Designing a minibinder against holo-[acyl-carrier-protein] synthase

The binder covers a surface made mostly of beta strands, where oily side chains lie among serines, a threonine and several lysines. The target is holo-[acyl-carrier-protein] synthase from an unclassified Candidatus Melainabacteria organism, possibly a single domain of it. The binder has 93 residues and meets it with two helices. All structures are computed models, and all binding outcomes are predictions drawn from them rather than measurements.

Target sequence: MIENFFIGTDIECIKRFETIKPDDKFSEKVYTNIELEYCFKKQYPAQHLAVRFAAKEAIIKALSASGVLQVNYTDIEIRNDKNNIPTAKVNTNIMKSYKIKISLSHCEDKAIAFVLLEKVE

Starting binder: GYSMKMSKKDAEKILKNLEKLALEMFQANKNDDKAIDGILDFMPKLFLKLALALESEGDEIEFEIDMSDELMKALKKVLKKNGIKVNAKKIHH

Here is the predicted structure of the unmutated complex.
């Protein structure tokens, strides 16, 4: 039986993101402009930055488990839909063959992402 | 919701095998979109609860988690298959 599901997870310490600035080299490497604009308008940007980094790490892990490599952080964009539910868009041709679902959560000091990748076709 | 109690060794085993356990739950429910969404919702919450509880003192952990009776039953089945025993008691408010 061919496996159609792939899982990725990542947990991050929110404190690591408290010193991140929108113009840092880290920020330029990891986040899209839309993500930076969203996160830095928040009262506490660090938790939003941390959970998006966790999401990208988890997505890269899930894609790697499916045999897909060489996905850059900025190829991945996390947005909230009209119901304020997090979604991910991966700007590569490989996503024609996949459906992706993410679930994000955080507490006071940690952020976590859980990714389900389904191969379709 | 539920109050869950287990040894730290069992909690560490759940965390170490989290992706395997989740995959088993998704495969068992692959034709039930509501169950898939429920698993997606509770798994990161479980992971966070376990990670935080492992920072406490002692050889056992205890925490509360909000999940449906159906999901708890599915989780217990997967944990038992993987040799992990958890004491879970339903909480009524």
């Amino acid at each position: 039986m061919i496996e159609n599901f792939f899982i990725g997870t990542d947990i991050e310490c929110i404190k690591r993101f408290e010193t991140i600035k929108p113009d840092d080299k880290f920020s330029e490497k990891v986040y899209t402009n839309i993500e930076l604009e969203y996160c830095f308008k928040k009262q506490y940007p660090a938790q939003h930055l941390a959970v998006r980094f966790a999401a990208k790490e988890a997505i890269i892990k899930a894609l790697s488990a499916s045999g897909v490599l060489q996905v850059n952080y900025t190829d991945i964009e996390i947005r909230n839909d009209k119901n304020n539910i997090p979604t991910a868009k991966v700007n590569t041709n490989i996503m024609k063959s996949y459906k992706i679902k993410i679930s994000l959560s955080h507490c006071e000091d940690k952020a976590i992402a859980f990714v389900l990748l389904e191969k379709v076709e | 919701g539920y109050s869950m109690k287990m040894s730290k060794k069992d909690a560490e085993k759940i965390l170490k095998n989290l992706e395997k356990l989740a995959l088993e739950m998704f495969q068992a429910n692959k034709n039930d979109d509501k169950a898939i969404d429920g698993i997606l919702d509770f798994m990161p919450k479980l992971f966070l609860k376990l990670a935080l509880a492992l920072e406490s003192e002692g050889d056992e952990i205890e925490f509360e988690i909000d999940m449906s009776d159906e999901l708890m039953k599915a989780l217990k089945k997967v944990l038992k298959k993987n040799g992990i025993k958890v004491n879970a008691k339903k909480i009524h408010h």

Each step makes changes to the binder and is compared with the current lead, initially the starting design.

Step 1. What does p.Gln27Ala + p.Asp37Asn + p.Leu48His + p.Glu55Asp do to predicted affinity?

Result: It lowers it sharply, and no reliable complex emerges. In the lead, binder Asp37 pairs with target Lys101, and binder Leu48 rests against target Ser105, His106, Lys110 and Ile112. Removing that charge and making the leucine polar could both be costly.

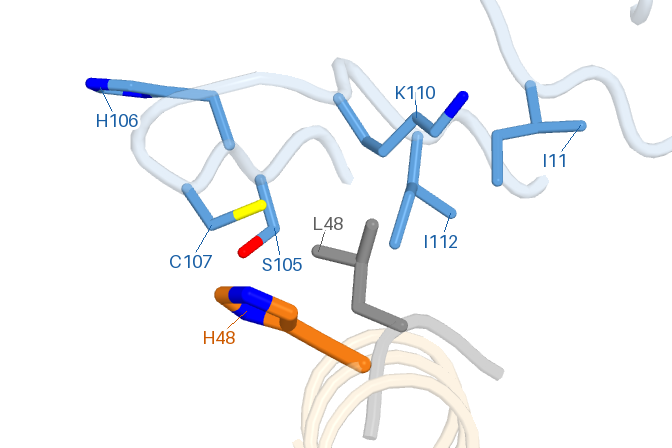
Binder p.Leu48His near target His106 and Ile112, with the old side chain gray, the new one orange and target residues blue. Only one of the repeated predictions is pictured each time, with dashes for its possible hydrogen bonds; only those that persist from model to model count as bonds in the text.

Step 2. Is p.Glu19Gln + p.Gln27Arg + p.Leu40Tyr + p.Asp41Leu predicted to bind better, worse or the same?

Result: Far worse, with no trustworthy placement on the target. The lead's Glu19, in the first helix, hydrogen-bonds to target Thr9, while its Leu40, in the second, lies against target Lys101 and Leu116. Tyrosine may be too bulky there, though any of the four changes could contribute.

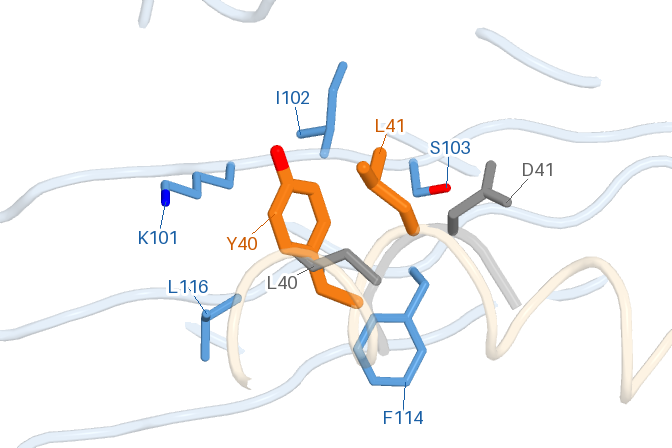
Binder p.Leu40Tyr + p.Asp41Leu near target Lys101, Ser103 and Leu116.

Step 3. How does p.Glu19His + p.Phe26Ile + p.Ile36Leu + p.Leu52Gly affect modelled binding?

Result: Unfavourably: binding suffers and the pose becomes uncertain. The changes replace the binder's contacts with target Thr9 and Cys107, along with a ring touching target Phe5, Ile7, Phe114 and Leu116. Glycine can also loosen a helix, so there are several possible causes.

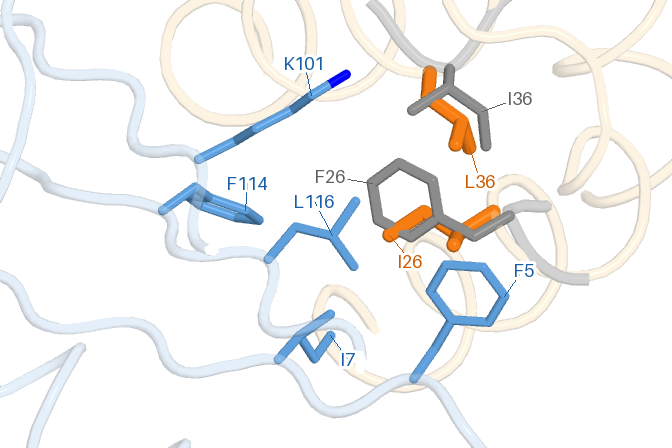
Binder p.Phe26Ile + p.Ile36Leu near target Phe5, Lys101 and Leu116.

Step 4. Does p.Leu23Trp + p.Leu40Trp improve predicted binding, or is it a liability?

Result: It is a serious liability, leaving no dependable pose. Both binder leucines already sit against the target, Leu23 on target Phe5 and Ile7, and Leu40 on target Lys101 and Leu116. Two tryptophans probably need more room than these sites offer.

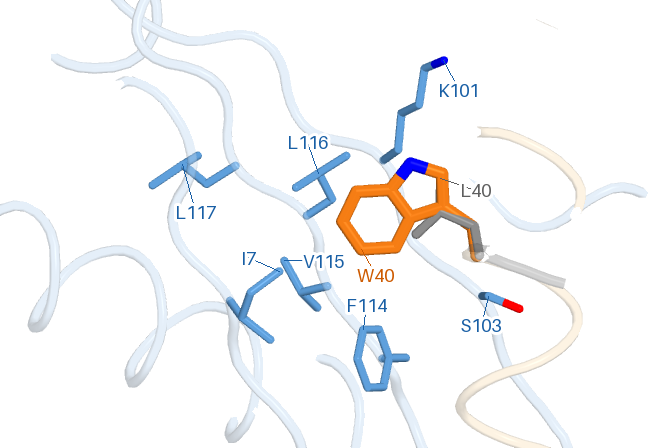
Binder p.Leu40Trp, laid onto the earlier pose, near target Lys101, Phe114 and Leu116.

Step 5. Would passing over p.Leu40Val + p.Asp66Glu mean missing a better predicted binder?

Result: Yes, it is modelled to bind better and becomes the current lead. Binder Val40 keeps the leucine's partners and its backbone hydrogen bond to target Ser103. Nearby, binder Ile36 settles against target Lys101 and binder Asp41 gains a backbone bond to target Ser103, although binder Glu19 loses its bond to the target Thr9 backbone. The smaller side chain may seat the helix better. Position 66, in a binder loop, makes no lasting contact, but its share is not separated.

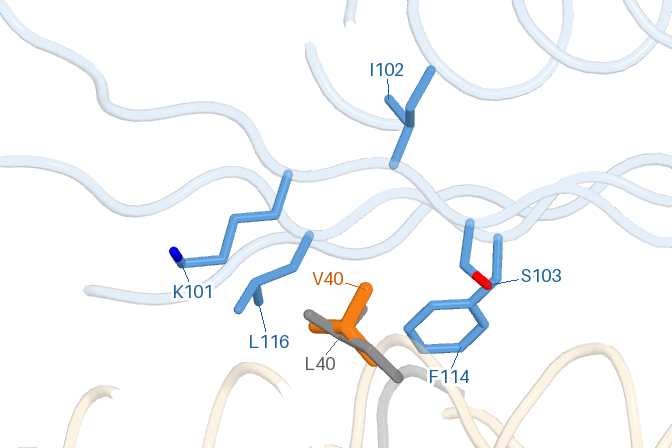
Binder p.Leu40Val near target Lys101, Ser103 and Leu116.

Step 6. What does p.Ile36Lys + p.Leu52Phe do to computed affinity?

Result: It lowers it greatly. Binder Lys36 leaves target Lys101 for Phe5 and forms a salt bridge with target Glu118. Binder Phe52 loses the leucine's contact with target Cys107, as does binder Leu48. The new charge pair apparently cannot offset the disturbed packing.

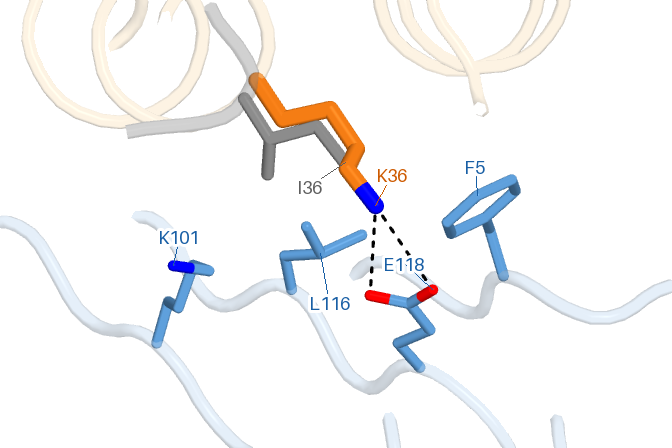
Binder p.Ile36Lys near target Phe5, Lys101 and Glu118.

Step 7. Is p.Ala22Ile + p.Pro44Phe expected to bind better, worse or the same?

Result: Much worse, and the model finds no convincing complex. Binder Ala22 and Pro44 both touch target Phe114, one from each helix, and the proline also meets target Ser103 and Ile112. Enlarging these small residues likely holds the helices off the strands.

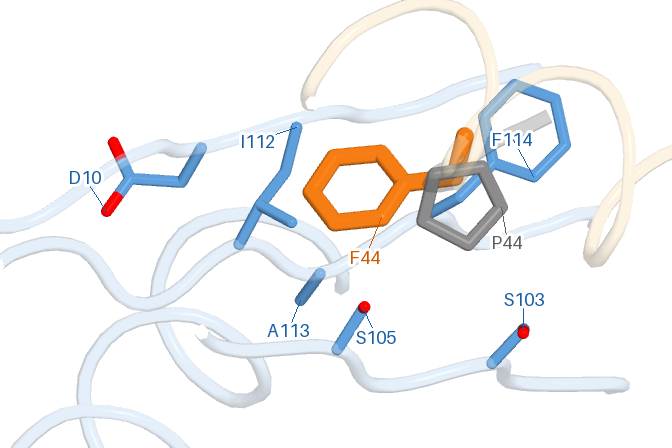
Binder p.Pro44Phe, laid onto the earlier pose, near target Ser103, Ile112 and Phe114.

Step 8. What is the predicted effect of p.Gln27Asn + p.Phe47Met on binding?

Result: Strongly favourable, and both changes join the lead. Binder Asn27 touches target Phe5 as the glutamine did. In the second helix, Met47 reaches target Thr9, Ile11 and Ile112, where the preceding lead's ring reached only Ile112. Binder Leu18 and Val40 gain contact with target Phe114, and binder Ala51 with target Lys110, while some packing against target Lys101 goes. Flexible methionine plausibly follows this surface better than a rigid ring, though it is not tested alone.

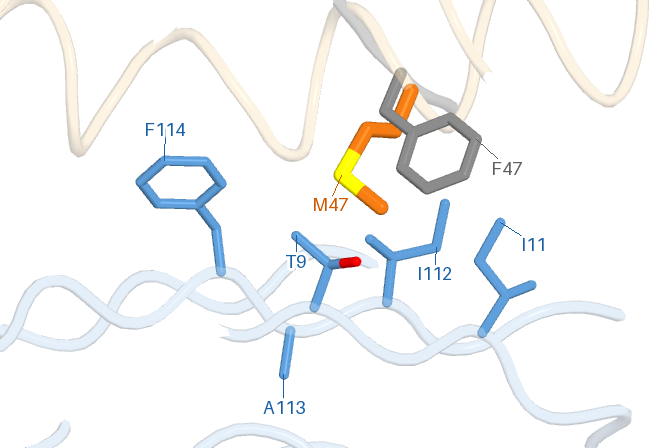
Binder p.Phe47Met near target Thr9, Ile11 and Ile112.

Step 9. Does p.Asp37Glu + p.Met43Phe help or hinder modelled binding?

Result: It hinders it badly. Despite keeping its charge, binder Glu37 only grazes target Lys101, and the salt bridge is gone. Binder Phe43 still touches target Phe114, but binder Leu18 no longer does. The acid's length may matter, and the added ring may crowd its neighbours.

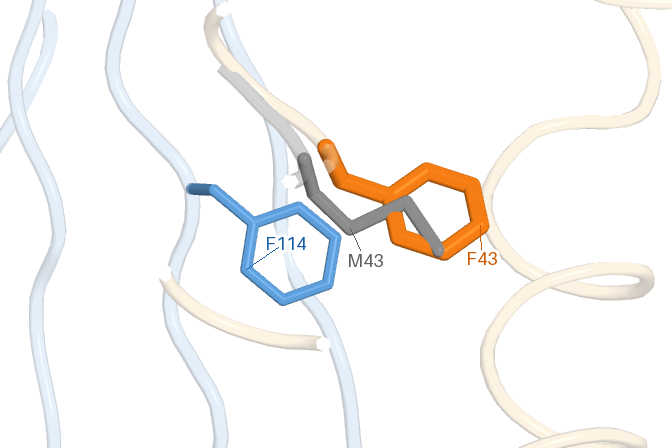
Binder p.Met43Phe beside target Phe114.

Step 10. Would skipping p.Phe26Tyr + p.Asp33Glu + p.Asp41Gly + p.Lys45Glu mean missing a better predicted binder?

Result: No, computed binding declines steeply. Binder Tyr26 keeps target Phe5 but loses target Ile7, Phe114 and Leu116, perhaps because its hydroxyl suits this oily patch poorly. Binder positions 33, 41 and 45 have little or no target contact before or after, although glycine could weaken the second helix.

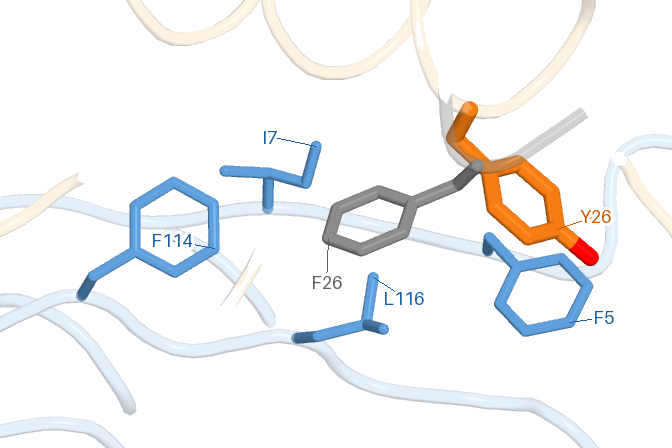
Binder p.Phe26Tyr near target Phe5, Ile7, Phe114 and Leu116.

Step 11. What does p.Met43Ile + p.Leu48Lys do to predicted affinity?

Result: It lowers it substantially. Binder Ile43 stays on target Phe114, but binder Lys48 gives up target His106 and Lys110, retaining Cys107 and Ile112. Binder Ala51 and Leu52 also lose target Lys110, which suggests repulsion between the two lysines.

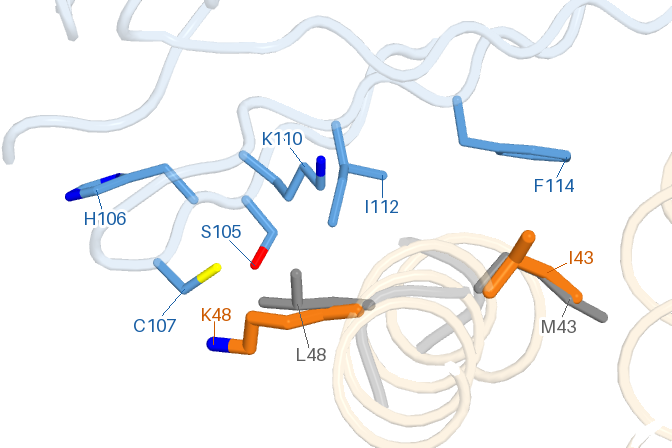
Binder p.Met43Ile + p.Leu48Lys near target His106, Lys110 and Phe114.

Step 12. Is p.Glu19Leu + p.Val40Ala + p.Asp41Ala + p.Pro44Glu modelled to bind better, worse or the same?

Result: Far worse, with no credible pose. The lead's Pro44 nestles among target Ser103, Ser105, Ile112 and Phe114, where glutamate would probably bury an unpaired charge. Alanine at binder position 40 also offers less surface to target Phe114 and Leu116.

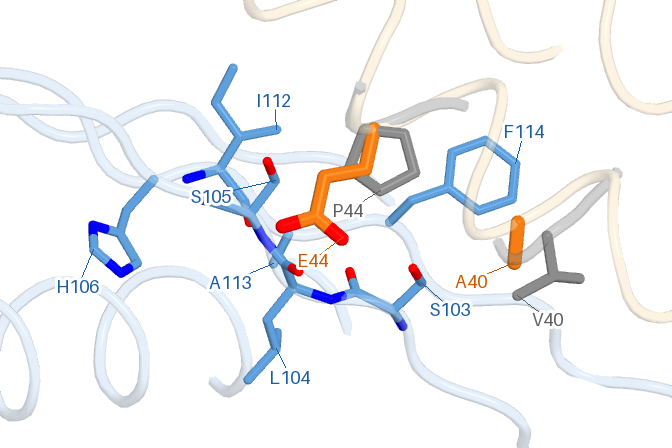
Binder p.Val40Ala + p.Pro44Glu, laid onto the earlier pose, near target Ser103, Ile112 and Phe114.

Step 13. How does p.Ala22Val + p.Asp37Ser + p.Met43Gln + p.Pro44Lys affect predicted binding?

Result: Very unfavourably, and the binder cannot be placed reliably. Three of the replaced residues touch target Phe114, and the fourth pairs with target Lys101. Phenylalanine, glutamate and lysine at binder position 44 all accompany a lost pose, hinting at limited space, though each comes with other changes.

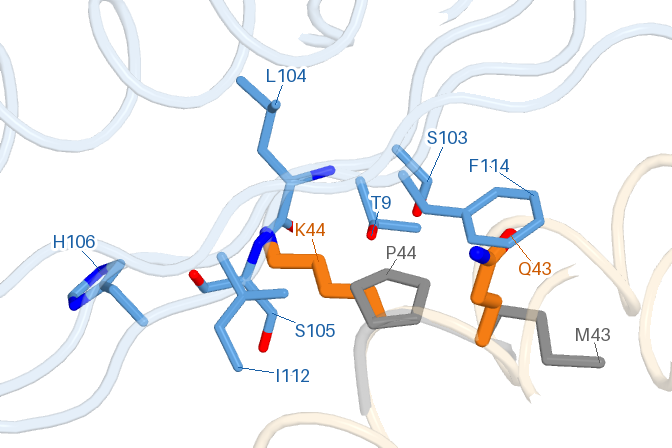
Binder p.Met43Gln + p.Pro44Lys, laid onto the earlier pose, near target Ser103, Ile112 and Phe114.

Step 14. Is p.Leu23Trp + p.Ile36Ala an asset or a liability for computed binding?

Result: A large liability, again without a settled pose. In the lead, binder Leu23 and Ile36 both touch target Phe5. Tryptophan may overfill one site while alanine leaves a gap at the other.

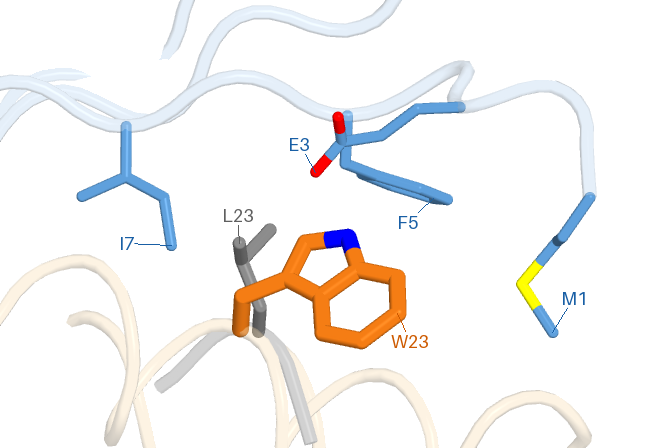
Binder p.Leu23Trp near target Phe5 and Ile7.

Step 15. Would leaving out p.Phe26Val + p.Asp33Glu + p.Asp41Glu + p.Leu52Asn mean missing a better predicted binder?

Result: Yes, modelled binding improves, and all four changes are carried forward. Binder Glu33 forms salt bridges with target Lys99 and Lys101, where aspartate had no lasting contact. Binder Asn52 trades packing against target Cys107 and Lys110 for a hydrogen bond to Lys110. Binder Val26 touches only target Phe5 and Leu116, binder Glu41 still just brushes target Ser103, and binder Glu19 regains its bonds to target Thr9. The polar pairings may explain the gain, but Glu33 makes none in step 10, so its benefit seems to depend on context.

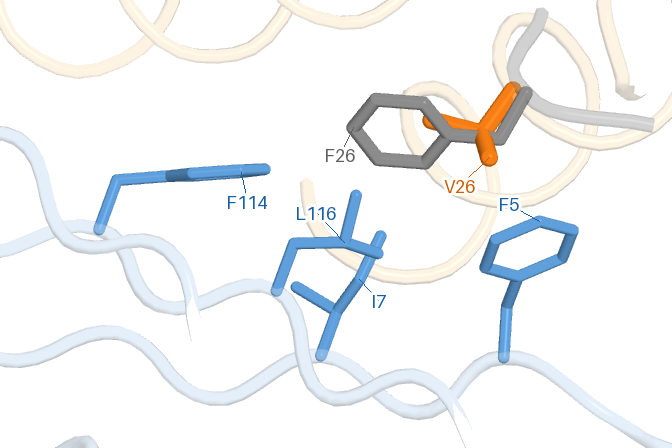
Binder p.Phe26Val near target Phe5, Ile7, Phe114 and Leu116.

Step 16. What does p.Lys30Pro + p.Leu48Met do to expected affinity?

Result: Nothing meaningful, so the lead stays. Binder Pro30, in the loop between the helices, keeps contact with target Phe5. Binder Met48 retains the leucine's partners and adds target Ser105, while binder Pro44 loses that serine and binder Val26 loses target Leu116. Either flexible, oily side chain seems acceptable at position 48.

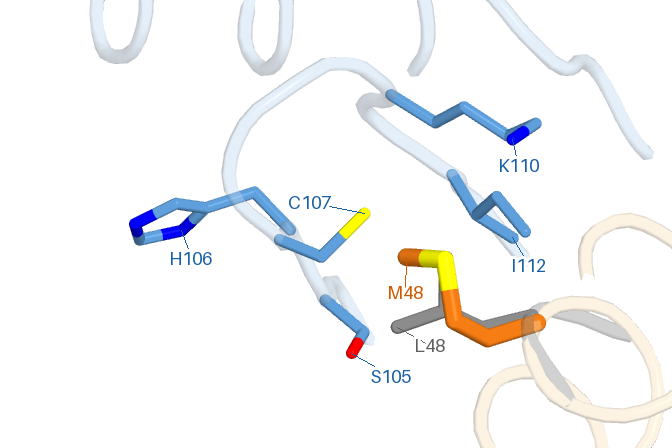
Binder p.Leu48Met near target Ser105, His106, Lys110 and Ile112.

Step 17. Is p.Val26Tyr + p.Lys30His + p.Ile36Val + p.Glu55Leu predicted to bind better, worse or the same?

Result: Much worse, and the pose is unreliable. Three changes alter binder residues around target Phe5, including another tyrosine at position 26. The fourth relieves a like-charge approach to target Asp109 but removes the salt bridge to target Lys110.

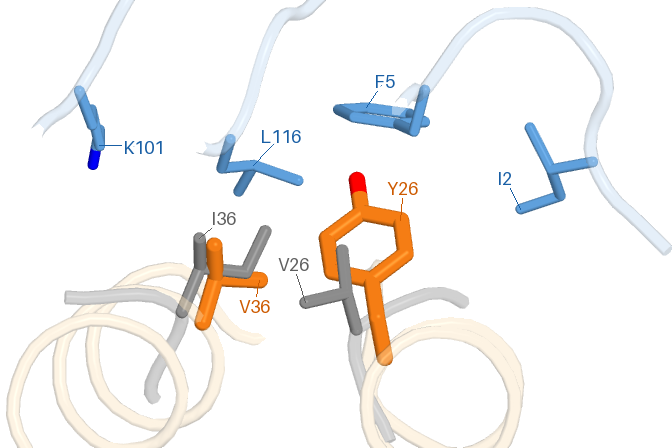
Binder p.Val26Tyr + p.Ile36Val near target Phe5, Lys101 and Leu116.

Step 18. What is the modelled effect of p.Val26Met + p.Asn52Gln on binding?

Result: Unfavourable. Binder Met26 adds contact with target Phe114, but binder Gln52 touches target Cys107 instead of hydrogen-bonding to target Lys110. Binder Ile36, Val40 and Leu48 each lose a partner too. The longer side chains may disturb the fit more than they add to it.

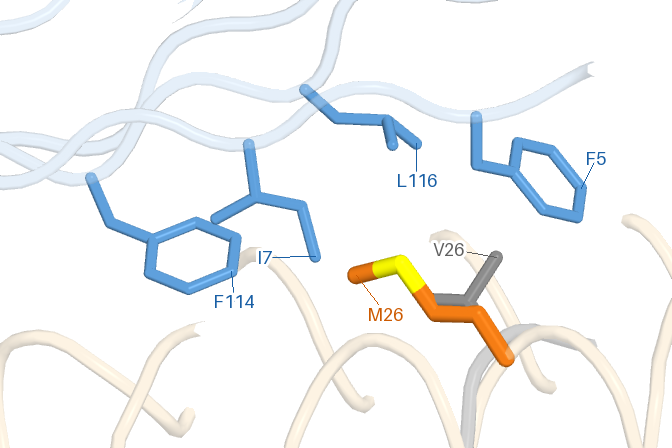
Binder p.Val26Met near target Phe5, Phe114 and Leu116.

Step 19. Does p.Leu18Ile + p.Ile36Leu improve predicted binding, or is it a liability?

Result: Neither, and the lead is unchanged. Binder Ile18 leaves target Phe114 and only skims target Thr9, while binder Leu36 keeps target Phe5 but loses target Lys101. Those lost contacts appear dispensable here.

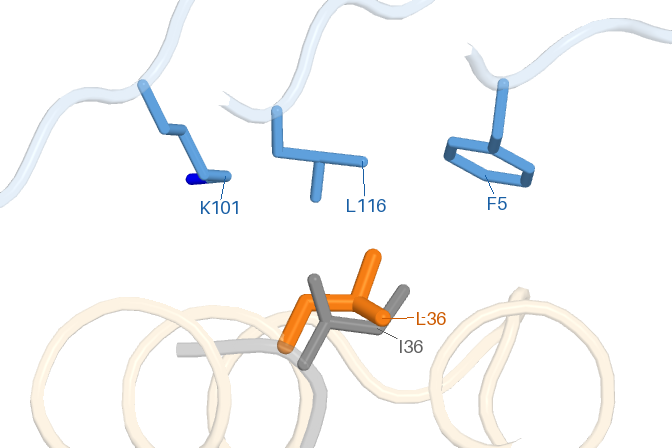
Binder p.Ile36Leu near target Phe5, Lys101 and Leu116.

The best design is the lead from step 15, which includes the changes from steps 5 and 8. It has a confidently modelled interface and is predicted to bind far better than the start.

Final binder: GYSMKMSKKDAEKILKNLEKLALEMVNANKNDEKAIDGIVEFMPKLMLKLANALESEGDEIEFEIEMSDELMKALKKVLKKNGIKVNAKKIHH

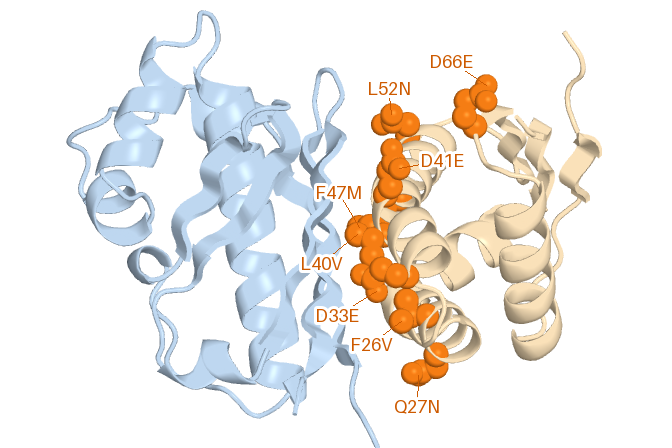
The final complex, with the target pale blue, the binder pale orange and side chains that differ from the start as orange spheres.

The predictions favor modest, nonpolar side chains over the target's oily strands, although grouped changes leave each position's role an inference. On the binder, Leu23, Val26 and isoleucine or leucine at 36 cover target Phe5. Ala22, Val40, Met43 and Pro44 surround target Phe114. Met47 spans target Thr9, Ile11 and Ile112, with leucine or methionine at 48 beside it.

Around that core, the models favor polar partners of suitable length: binder Glu19 for target Thr9, binder Glu33 and Asp37 for the target's Lys99 and Lys101 patch, and binder Asn52 and Glu55 for target Lys110. They disfavor designs that enlarge binder positions 22 or 44, put new aromatic rings at 23, 40 or 43, place tyrosine at 26, bring histidine or lysine into 48, or give up the salt bridge from Asp37 to target Lys101.